Designing a minibinder for a PEP-CTERM sorting domain-containing protein

The target was a PEP-CTERM sorting domain-containing protein from Nitrosomonadales.

Target sequence: MNKLIKYGIVTTALMMFAGGASAAALCSASNPNPDGMQKSHVTYNGADSDDCYGVIMGNDNVAGTINSELASLWGGGTDLWKLLAKDDNPGTTPNGTGTFLGINFSLTTTAGKSGNWTLTGTDTNSPTILPVTLDFIVVLKGGSGFGAWLLDDVKFDGNDGGTWAINFVNNGGQIPNISHLSLYVREGTNDSPCTVDCGPREVPEPASLLLMSVGLIGFGFARRRRSV

Starting binder sequence: VSDADKAEFERLMQMFAEIALNANDGNPELAQARPRAYRMLRQIRRAIKRMDANGDDDDDDEEAERELARKLYELRQLLQRIRAAQ

Here is the predicted structure of the unmutated complex.
């Protein structure tokens, strides 16, 4: 009788542990985030990443995942990301490869739980366009999930890179080895002064602002008269 | 760049992230305002990076710090309007 009761309690406790899953979180909200990701876990030419997000369960290469998960967070919904290169062979060949803006990129990544990554590019433009300002997302995949790191407005001059580390854990409570590094790209911010779309100088029509203000005031004063 | 301005920038990054996570596509003005706010956020991040790299020149530093403070204030105002409209 007592043995059956003890077994029932243990089973209930195990189910409670197996039911917990963290939602992905931004490093800008908490660094480290709840899964242990830090902005310093990916660097570019000695500088920490600008933000990170994760852990996201599954694979980043599922169609639309990066642009459904991250384009709103790191682009306001209109700045879409292109898969530039994926190194499926950390520590060996072949390298990840891809093309963007007439530049042929090659990506290498060391194996393990931490290491280095290198991005080289051959500029095929005439005249050449390097150095360019680019945005990157670096994805580190390990076990059943991945983390994403933002490199915003970085300079690419043809031979760049940084460090990486995985500190999130798999279901067994172990830091997984890297399975791949994916690099997503978009054009960086133009260095030209913003003359049309910058700041609040280009506000909506006065009538639109007035209608919004009247609506807010109307809710506040008109509806509250009855309650007072 | 002062620690206070860096901390304000981090708070504005968090405010933008909350706006992005709570975005809906039903308001066309908000669909344009969020990308504009993100572009301002990127410009400020870039300015902070440049100022930290160049920290020798007192007169340029003072004017640059006033401009950074103005941009931080303007971004906060824009983000507050976006959040209130969502």
């Amino acid at each position: 009788m007592n043995k059956l009761i003890k077994y029932g309690i243990v089973t209930t406790a195990l189910m409670m542990f197996a039911g917990g899953a963290s939602a992905a979180a931004l490093c800008s909200a908490s660094n480290p985030n709840p899964d242990g990701m830090q902005k310093s876990h990916v660097t570019y030419n000695g500088a920490d990443s600008d933000d990170c997000y994760g852990v996201i369960m599954g694979n980043d290469n599922v169609a639309g995942t990066i642009n459904s998960e991250l384009a709103s967070l790191w682009g306001g919904g209109t700045d879409l990301w292109k898969l530039l290169a994926k190194d499926d062979n950390p520590g060996t060949t072949p390298n990840g490869t891809g093309t963007f803006l007439g530049i042929n990129f090659s990506l290498t990544t060391t194996a393990g739980k931490s290491g280095n990554w290198t991005l080289t590019g051959t500029d095929t433009n005439s005249p050449t366009i390097l150095p360019v300002t680019l945005d990157f997302i670096v994805v580190l995949k390990g076990g059943s999930g991945f983390g994403a790191w933002l490199l915003d407005d970085v300079k690419f001059d043809g031979n760049d890179g940084g460090t990486w580390a995985i500190n999130f854990v798999n279901n067994g409570g172990q830091i997984p080895n890297i399975s791949h590094l994916s690099l997503y790209v978009r054009e960086g911010t133009n260095d030209s002064p913003c003359t049309v779309d910058c700041g609040p100088r280009e506000v909506p029509e006065p009538a639109s602002l007035l209608l919004m203000s009247v609506g807010l005031i109307g809710f506040g004063f008109a509806r509250r008269r009855r309650s007072v | 760049v002062s620690d206070a301005d860096k901390a304000e920038f981090e708070r504005l990054m968090q405010m933008f992230a909350e706006i992005a996570l709570n975005a809906n596509d039903g308001n066309p003005e908000l669909a344009q305002a969020r990308p504009r706010a993100y572009r301002m956020l990127r410009q400020i991040r870039r300015a902070i990076k440049r100022m930290d790299a160049n920290g020798d020149d007192d007169d340029d530093d003072e004017e640059a710090e006033r401009e950074l403070a103005r941009k931080l204030y303007e971004l906060r105002q824009l983000l507050q309007r976006i959040r209130a409209a969502q």

All structures were predicted, and all outcomes were computed from their interfaces rather than measured.

The first swap, M13R in the binder's first helix, outperformed the starting design in silico by a wide margin. Methionine had rested against target S28, whereas arginine hydrogen-bonded to the backbone of target C27 and formed a salt bridge with target D51. Pairing a long, positive side chain with that acid probably drove the gain. The binder also shifted: its R46 reached target D153, and its E10 traded a salt bridge with target K39 for contact with target A29. This design became the baseline.

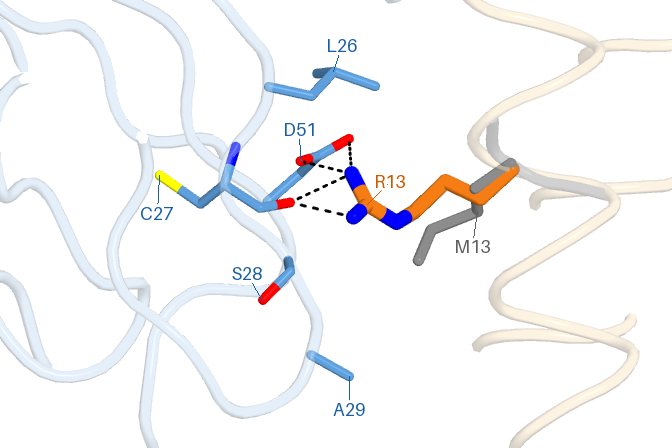
M13R near target C27, S28 and D51, with the old side chain gray, the new one orange and target residues blue. Here and below, any dashes link polar atoms that lie close in one sampled model; the text counts only contacts that most of the models share.

P35R+L78F, in the second and third helices respectively, outperformed the baseline in silico. Binder R35 lay against target G76 and T78, as proline had, and binder position 78 made no lasting target contact before or after. The pose moved, bringing binder R36 against target R201. Replacing proline can alter a helix's local geometry, but neither swap could be credited alone. Both were carried forward.

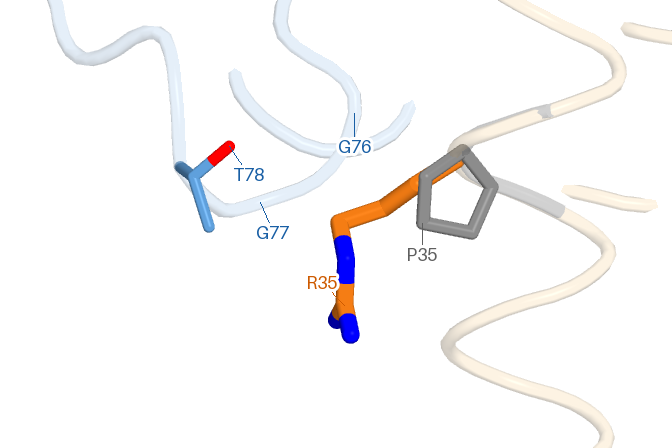
P35R beside target G76, G77 and T78, with the old binder superimposed on the new pose.

With R13W, the design underperformed badly in silico. Tryptophan touched target S28, D51 and L150 and hydrogen-bonded to D51, but the salt bridge and the bond to the target C27 backbone were gone. In the shifted pose, binder Y38 also lost its hydrogen bond to target W74. A large neutral ring apparently could not replace arginine's polar interactions.

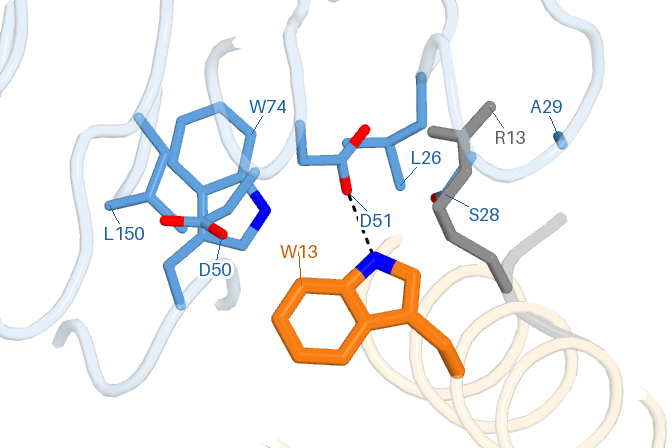
R13W among target S28, D51 and L150.

R42Y, in the second helix, heavily underperformed the baseline in silico. Arginine had formed salt bridges with target D135 and D152 and a hydrogen bond with target T189. The tyrosine design could not be placed reliably on the target, so its contacts were unknown. Taking a positive charge away from this acidic patch was a likely cause.

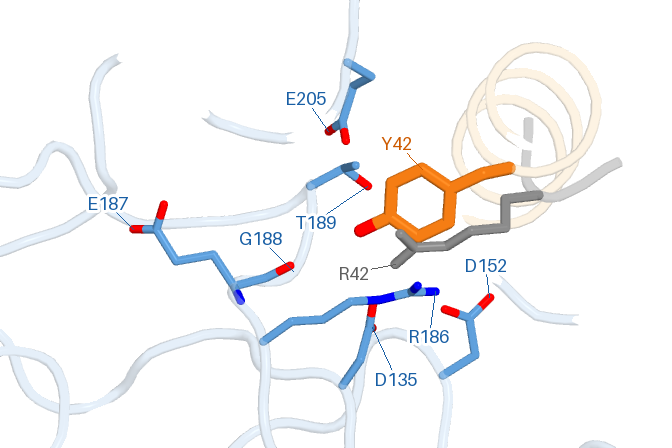
R42Y with target D135, D152, R186 and T189.

Next came R13K, which underperformed by a large margin in silico. Lysine kept the positive charge but lay against target S28, near the similarly charged target K39, and reproduced neither the salt bridge to target D51 nor the bond to target C27. Charge alone seemed insufficient here. Arginine reaches farther, and its flat guanidinium group can donate hydrogen bonds in several directions.

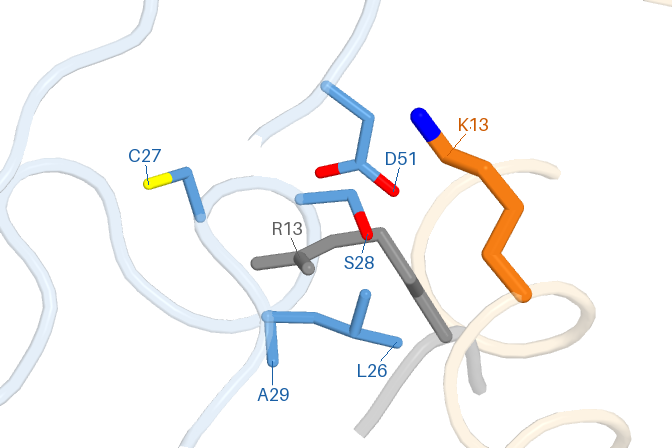
R13K alongside target C27, S28 and D51.

The first-helix swap E10I underperformed severely in silico. In the baseline, glutamate sat against target A29 and hydrogen-bonded to its backbone. No dependable pose emerged with isoleucine. Its branched hydrocarbon side chain cannot make such a bond, which suggested that this site needed a polar group.

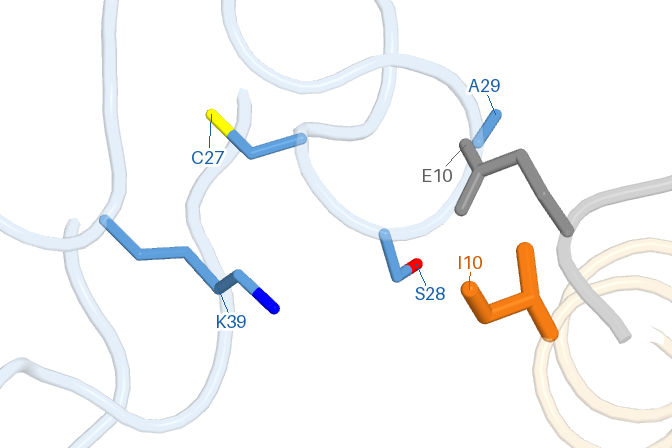
E10I near target S28, A29 and K39.

Together, R36E+Q43E in the second helix underperformed the baseline in silico. Binder R36 had leaned on target R201 despite their like charges, while E36 found no stable partner. Binder position 43, previously free of the target, now just grazed target P193, and binder R35 lost contact with target T78. The lost packing may have mattered, but this design could not separate the swaps' effects.

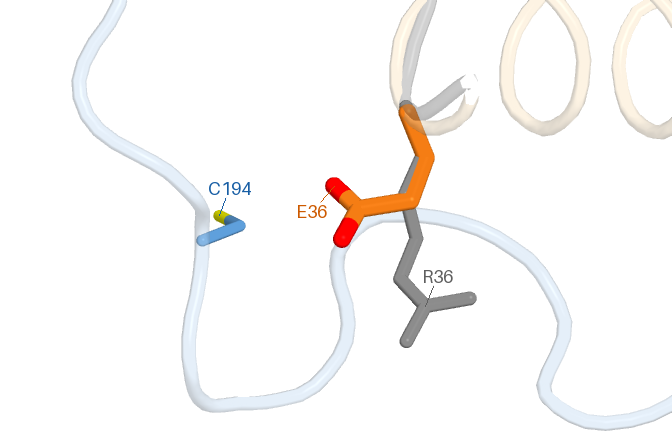
R36E and target C194, with the old binder superimposed on the new pose.

Y38N, also in the second helix, underperformed in silico. The tyrosine ring had covered target loop residues W74, G75 and G76, with hydrogen bonds to the W74 backbone and target R186. The smaller asparagine only skimmed this region. The binder shifted and its R46 gained salt bridges to target D135 and D152, but these apparently did not make up for the missing tyrosine.

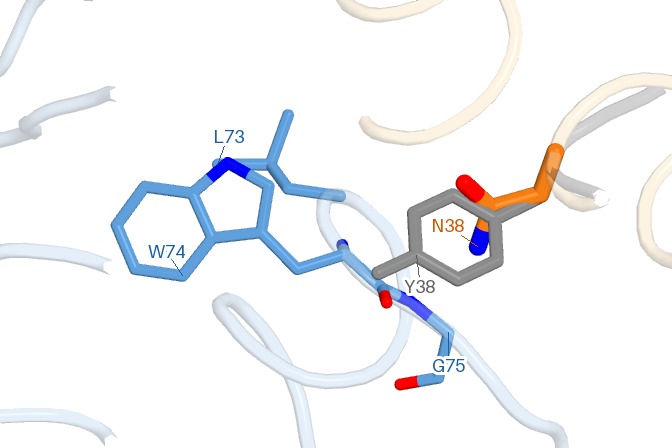
Y38N beside target L73, W74 and G75.

The R13N design underperformed the baseline in silico. Asparagine hydrogen-bonded to target S28 and D51 but lacked arginine's salt bridge and its bond to target C27. These new polar contacts may have softened the loss, which was smaller than with lysine or tryptophan. Each of these replacements also cost binder E10 its packing against target A29, so arginine may have helped position its neighbor.

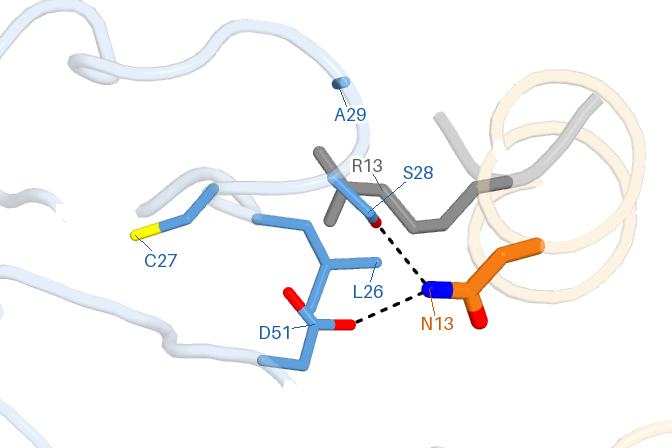
R13N with target C27, S28 and D51.

In silico, the second-helix swap K49Q greatly underperformed the baseline. Lysine had paired with target D50 and hydrogen-bonded to the backbone of target D152. With glutamine, the binder's placement was too uncertain to interpret. Since glutamine can still donate hydrogen bonds, the lost charge was a plausible explanation.

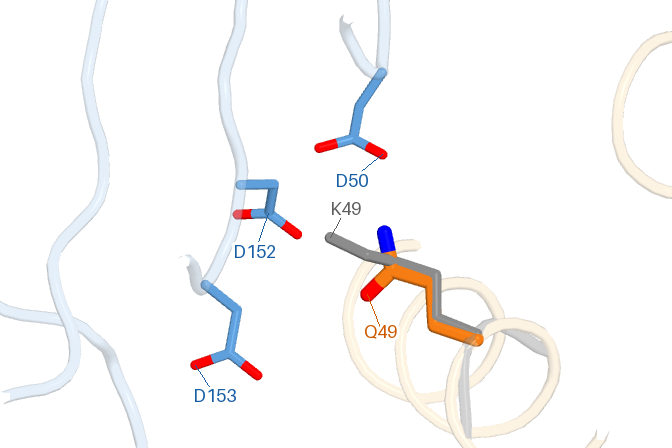
K49Q near target D50, D152 and D153.

L21I, in the first helix, underperformed sharply in silico. Leucine had nestled against target Y53, which isoleucine scarcely reached. The two are equal in size, but isoleucine branches closer to the backbone and is less favorable in helices. Shape therefore seemed important, although the small change in contacts did not fully explain so large a drop.

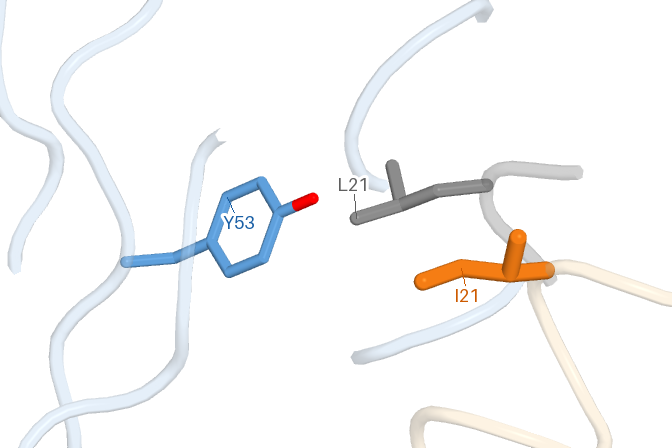
L21I next to target Y53.

On its own, R36V underperformed the baseline in silico. The short valine did not maintain arginine's contact with target R201, the pose moved, and binder R35 came away from target T78. The same losses had accompanied R36E+Q43E, suggesting that binder R36 helped seat this end of the helix in this baseline.

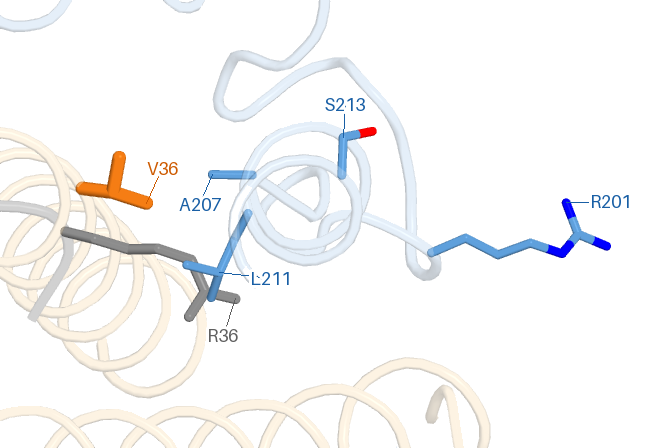
R36V with target R201, A207, L211 and S213.

R42K outperformed the baseline in silico and was carried forward. Lysine kept the salt bridges to target D135 and D152 and added another to target D153, while giving up target T189 and remaining near the positive target R186. Its compact charged tip may have fitted the acidic cluster better, a reading consistent with the poor result for neutral tyrosine. The gain came despite a shift that separated binder R36 from target R201 and broke the hydrogen bond between binder Y38 and target W74. The same exchange thus had opposite effects at binder positions 13 and 42.

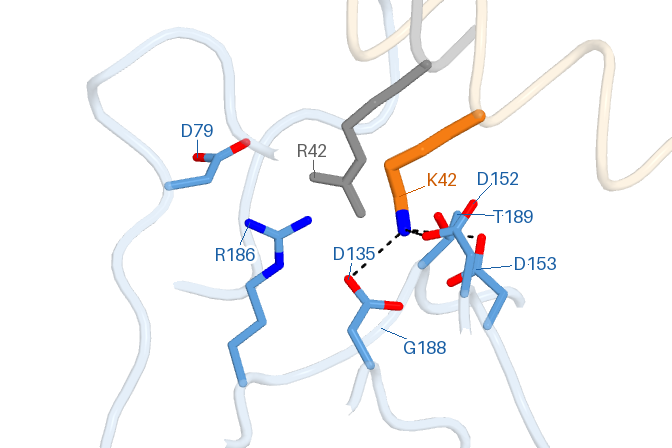
R42K among target D135, D152, D153, R186 and T189.

Q43E alone performed on a par with the new baseline in silico and was not kept. Neither glutamine nor glutamate engaged the target consistently. The shifted pose brought binder F78 against target R201 and binder R81 against target V203, but also put binder R36 near the like charge of R201. The result hinted that R36E had caused the earlier pair's decline, although the baseline had since changed.

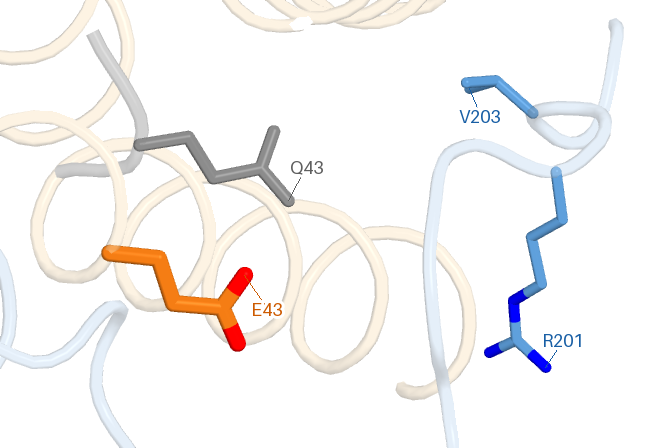
Q43E with target R201 and V203.

R50E+D59L, in the second and third helices, roughly matched the baseline in silico. Neither position held a persistent target contact before or after, which probably explained why a charge reversal and a new hydrophobic side chain were tolerated together. The pose moved, but the baseline was retained.

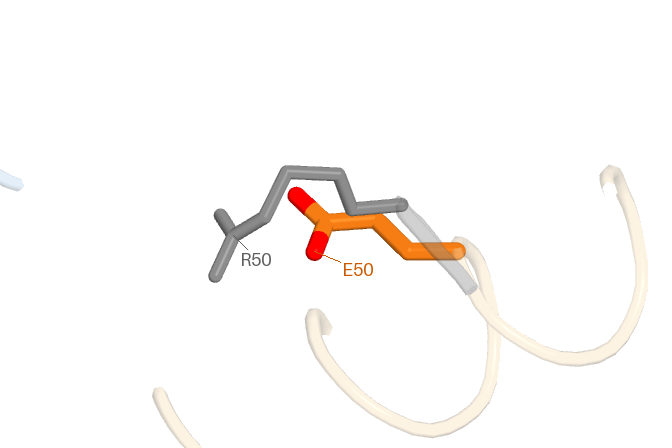
R50E, with no target residue close enough to be drawn.

The design with F16H in the first helix underperformed in silico. Phenylalanine had pressed against target L73, whereas histidine made only glancing contact with target S72 and L73. Binder L21 gained contact with that leucine, but binder Y38 lost its hydrogen bond to target R186 and binder R45 its packing against target D152. The smaller, more polar ring was probably a poorer partner for this hydrophobic spot.

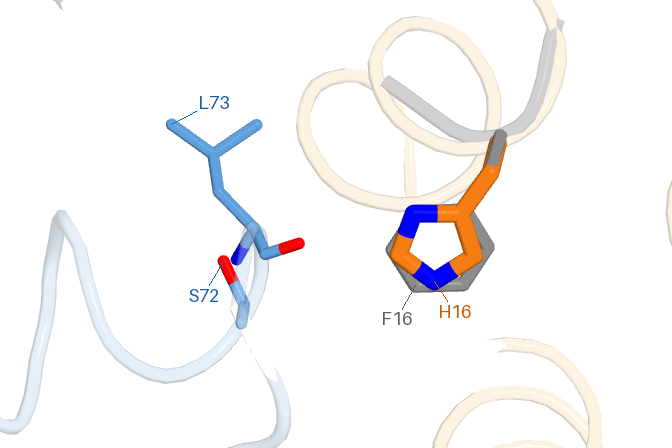
F16H beside target S72 and L73.

For R36E+R81Q, performance in silico was essentially unchanged, and neither swap was adopted. Binder R36 now rested against target P206, a contact that glutamate gave up as the pose shifted. Binder position 81 had no regular partner with either side chain. R36 may have mattered less once it had left target R201, though compensation by R81Q could not be excluded.

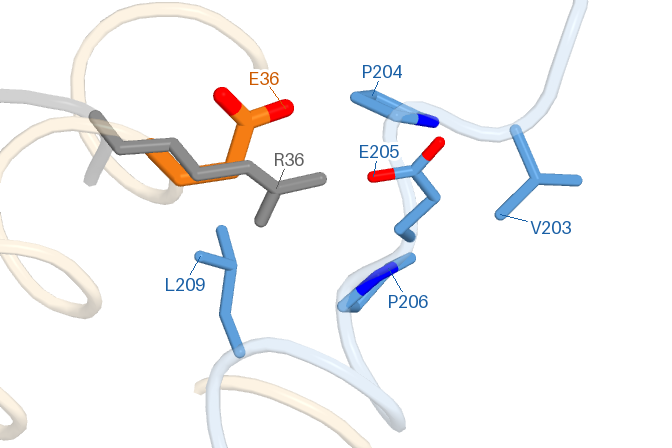
R36E near target V203, E205 and P206.

E29D, in the second helix, came out about level with the baseline in silico and was not kept. It shortened an acidic side chain that had no sustained target contact in either form, so the interface presumably had little to gain or lose.

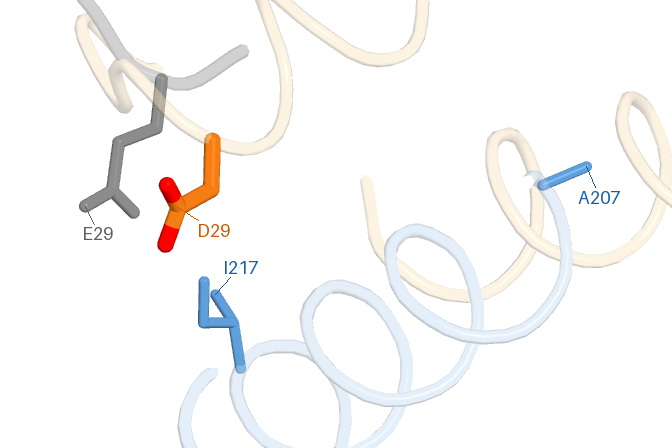
E29D with target A207 and I217.

The best design overall carried M13R+P35R+R42K+L78F. It far outperformed the starting binder in silico, and its interface was predicted with confidence.

Final binder sequence: VSDADKAEFERLRQMFAEIALNANDGNPELAQARRRAYRMLKQIRRAIKRMDANGDDDDDDEEAERELARKLYELRQFLQRIRAAQ

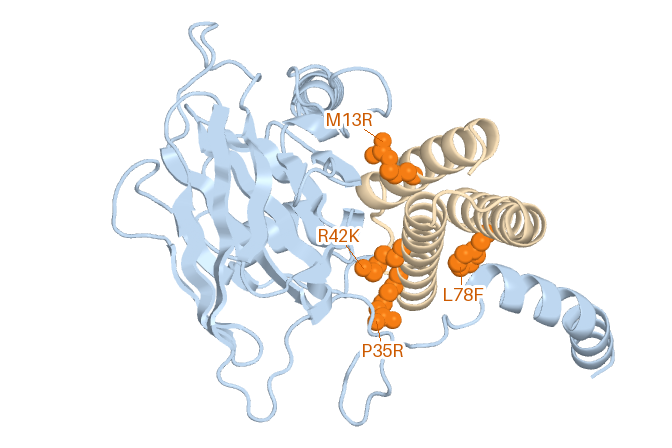
The whole final complex, with the target pale blue, the binder pale orange and the side chains changed by M13R+P35R+R42K+L78F as orange spheres.

On the binder's first helix, the predictions favored a polar anchor beside a hydrophobic strip. Binder E10 met target A29 and K39, while position 13 did best with arginine, which reached both target D51 and the C27 backbone. Further along, binder F16 suited target L73, and binder L21 suited target Y53.

On the second helix, the predictions favored positive side chains facing the target's acids: binder K42 at target D135, D152 and D153, and binder K49 at target D50. Binder Y38 supplied a ring against target W74 and G75 and a hydrogen bond to target R186. In the final model, binder R35 and R39 also paired with target D79, binder R45 with target D152, and binder R46 with target D191, though none was tested alone.

Swaps at binder positions without lasting contacts, such as 29, 50 and 59, offered no predicted gain. The changes to avoid, by these predictions, were neutralizing binder position 42 or 49, making position 10 hydrophobic, and putting smaller polar residues at 16 or 38. Even close relatives were not interchangeable, since the modelled interface preferred arginine over lysine at binder position 13, lysine over arginine at 42, and leucine over isoleucine at 21.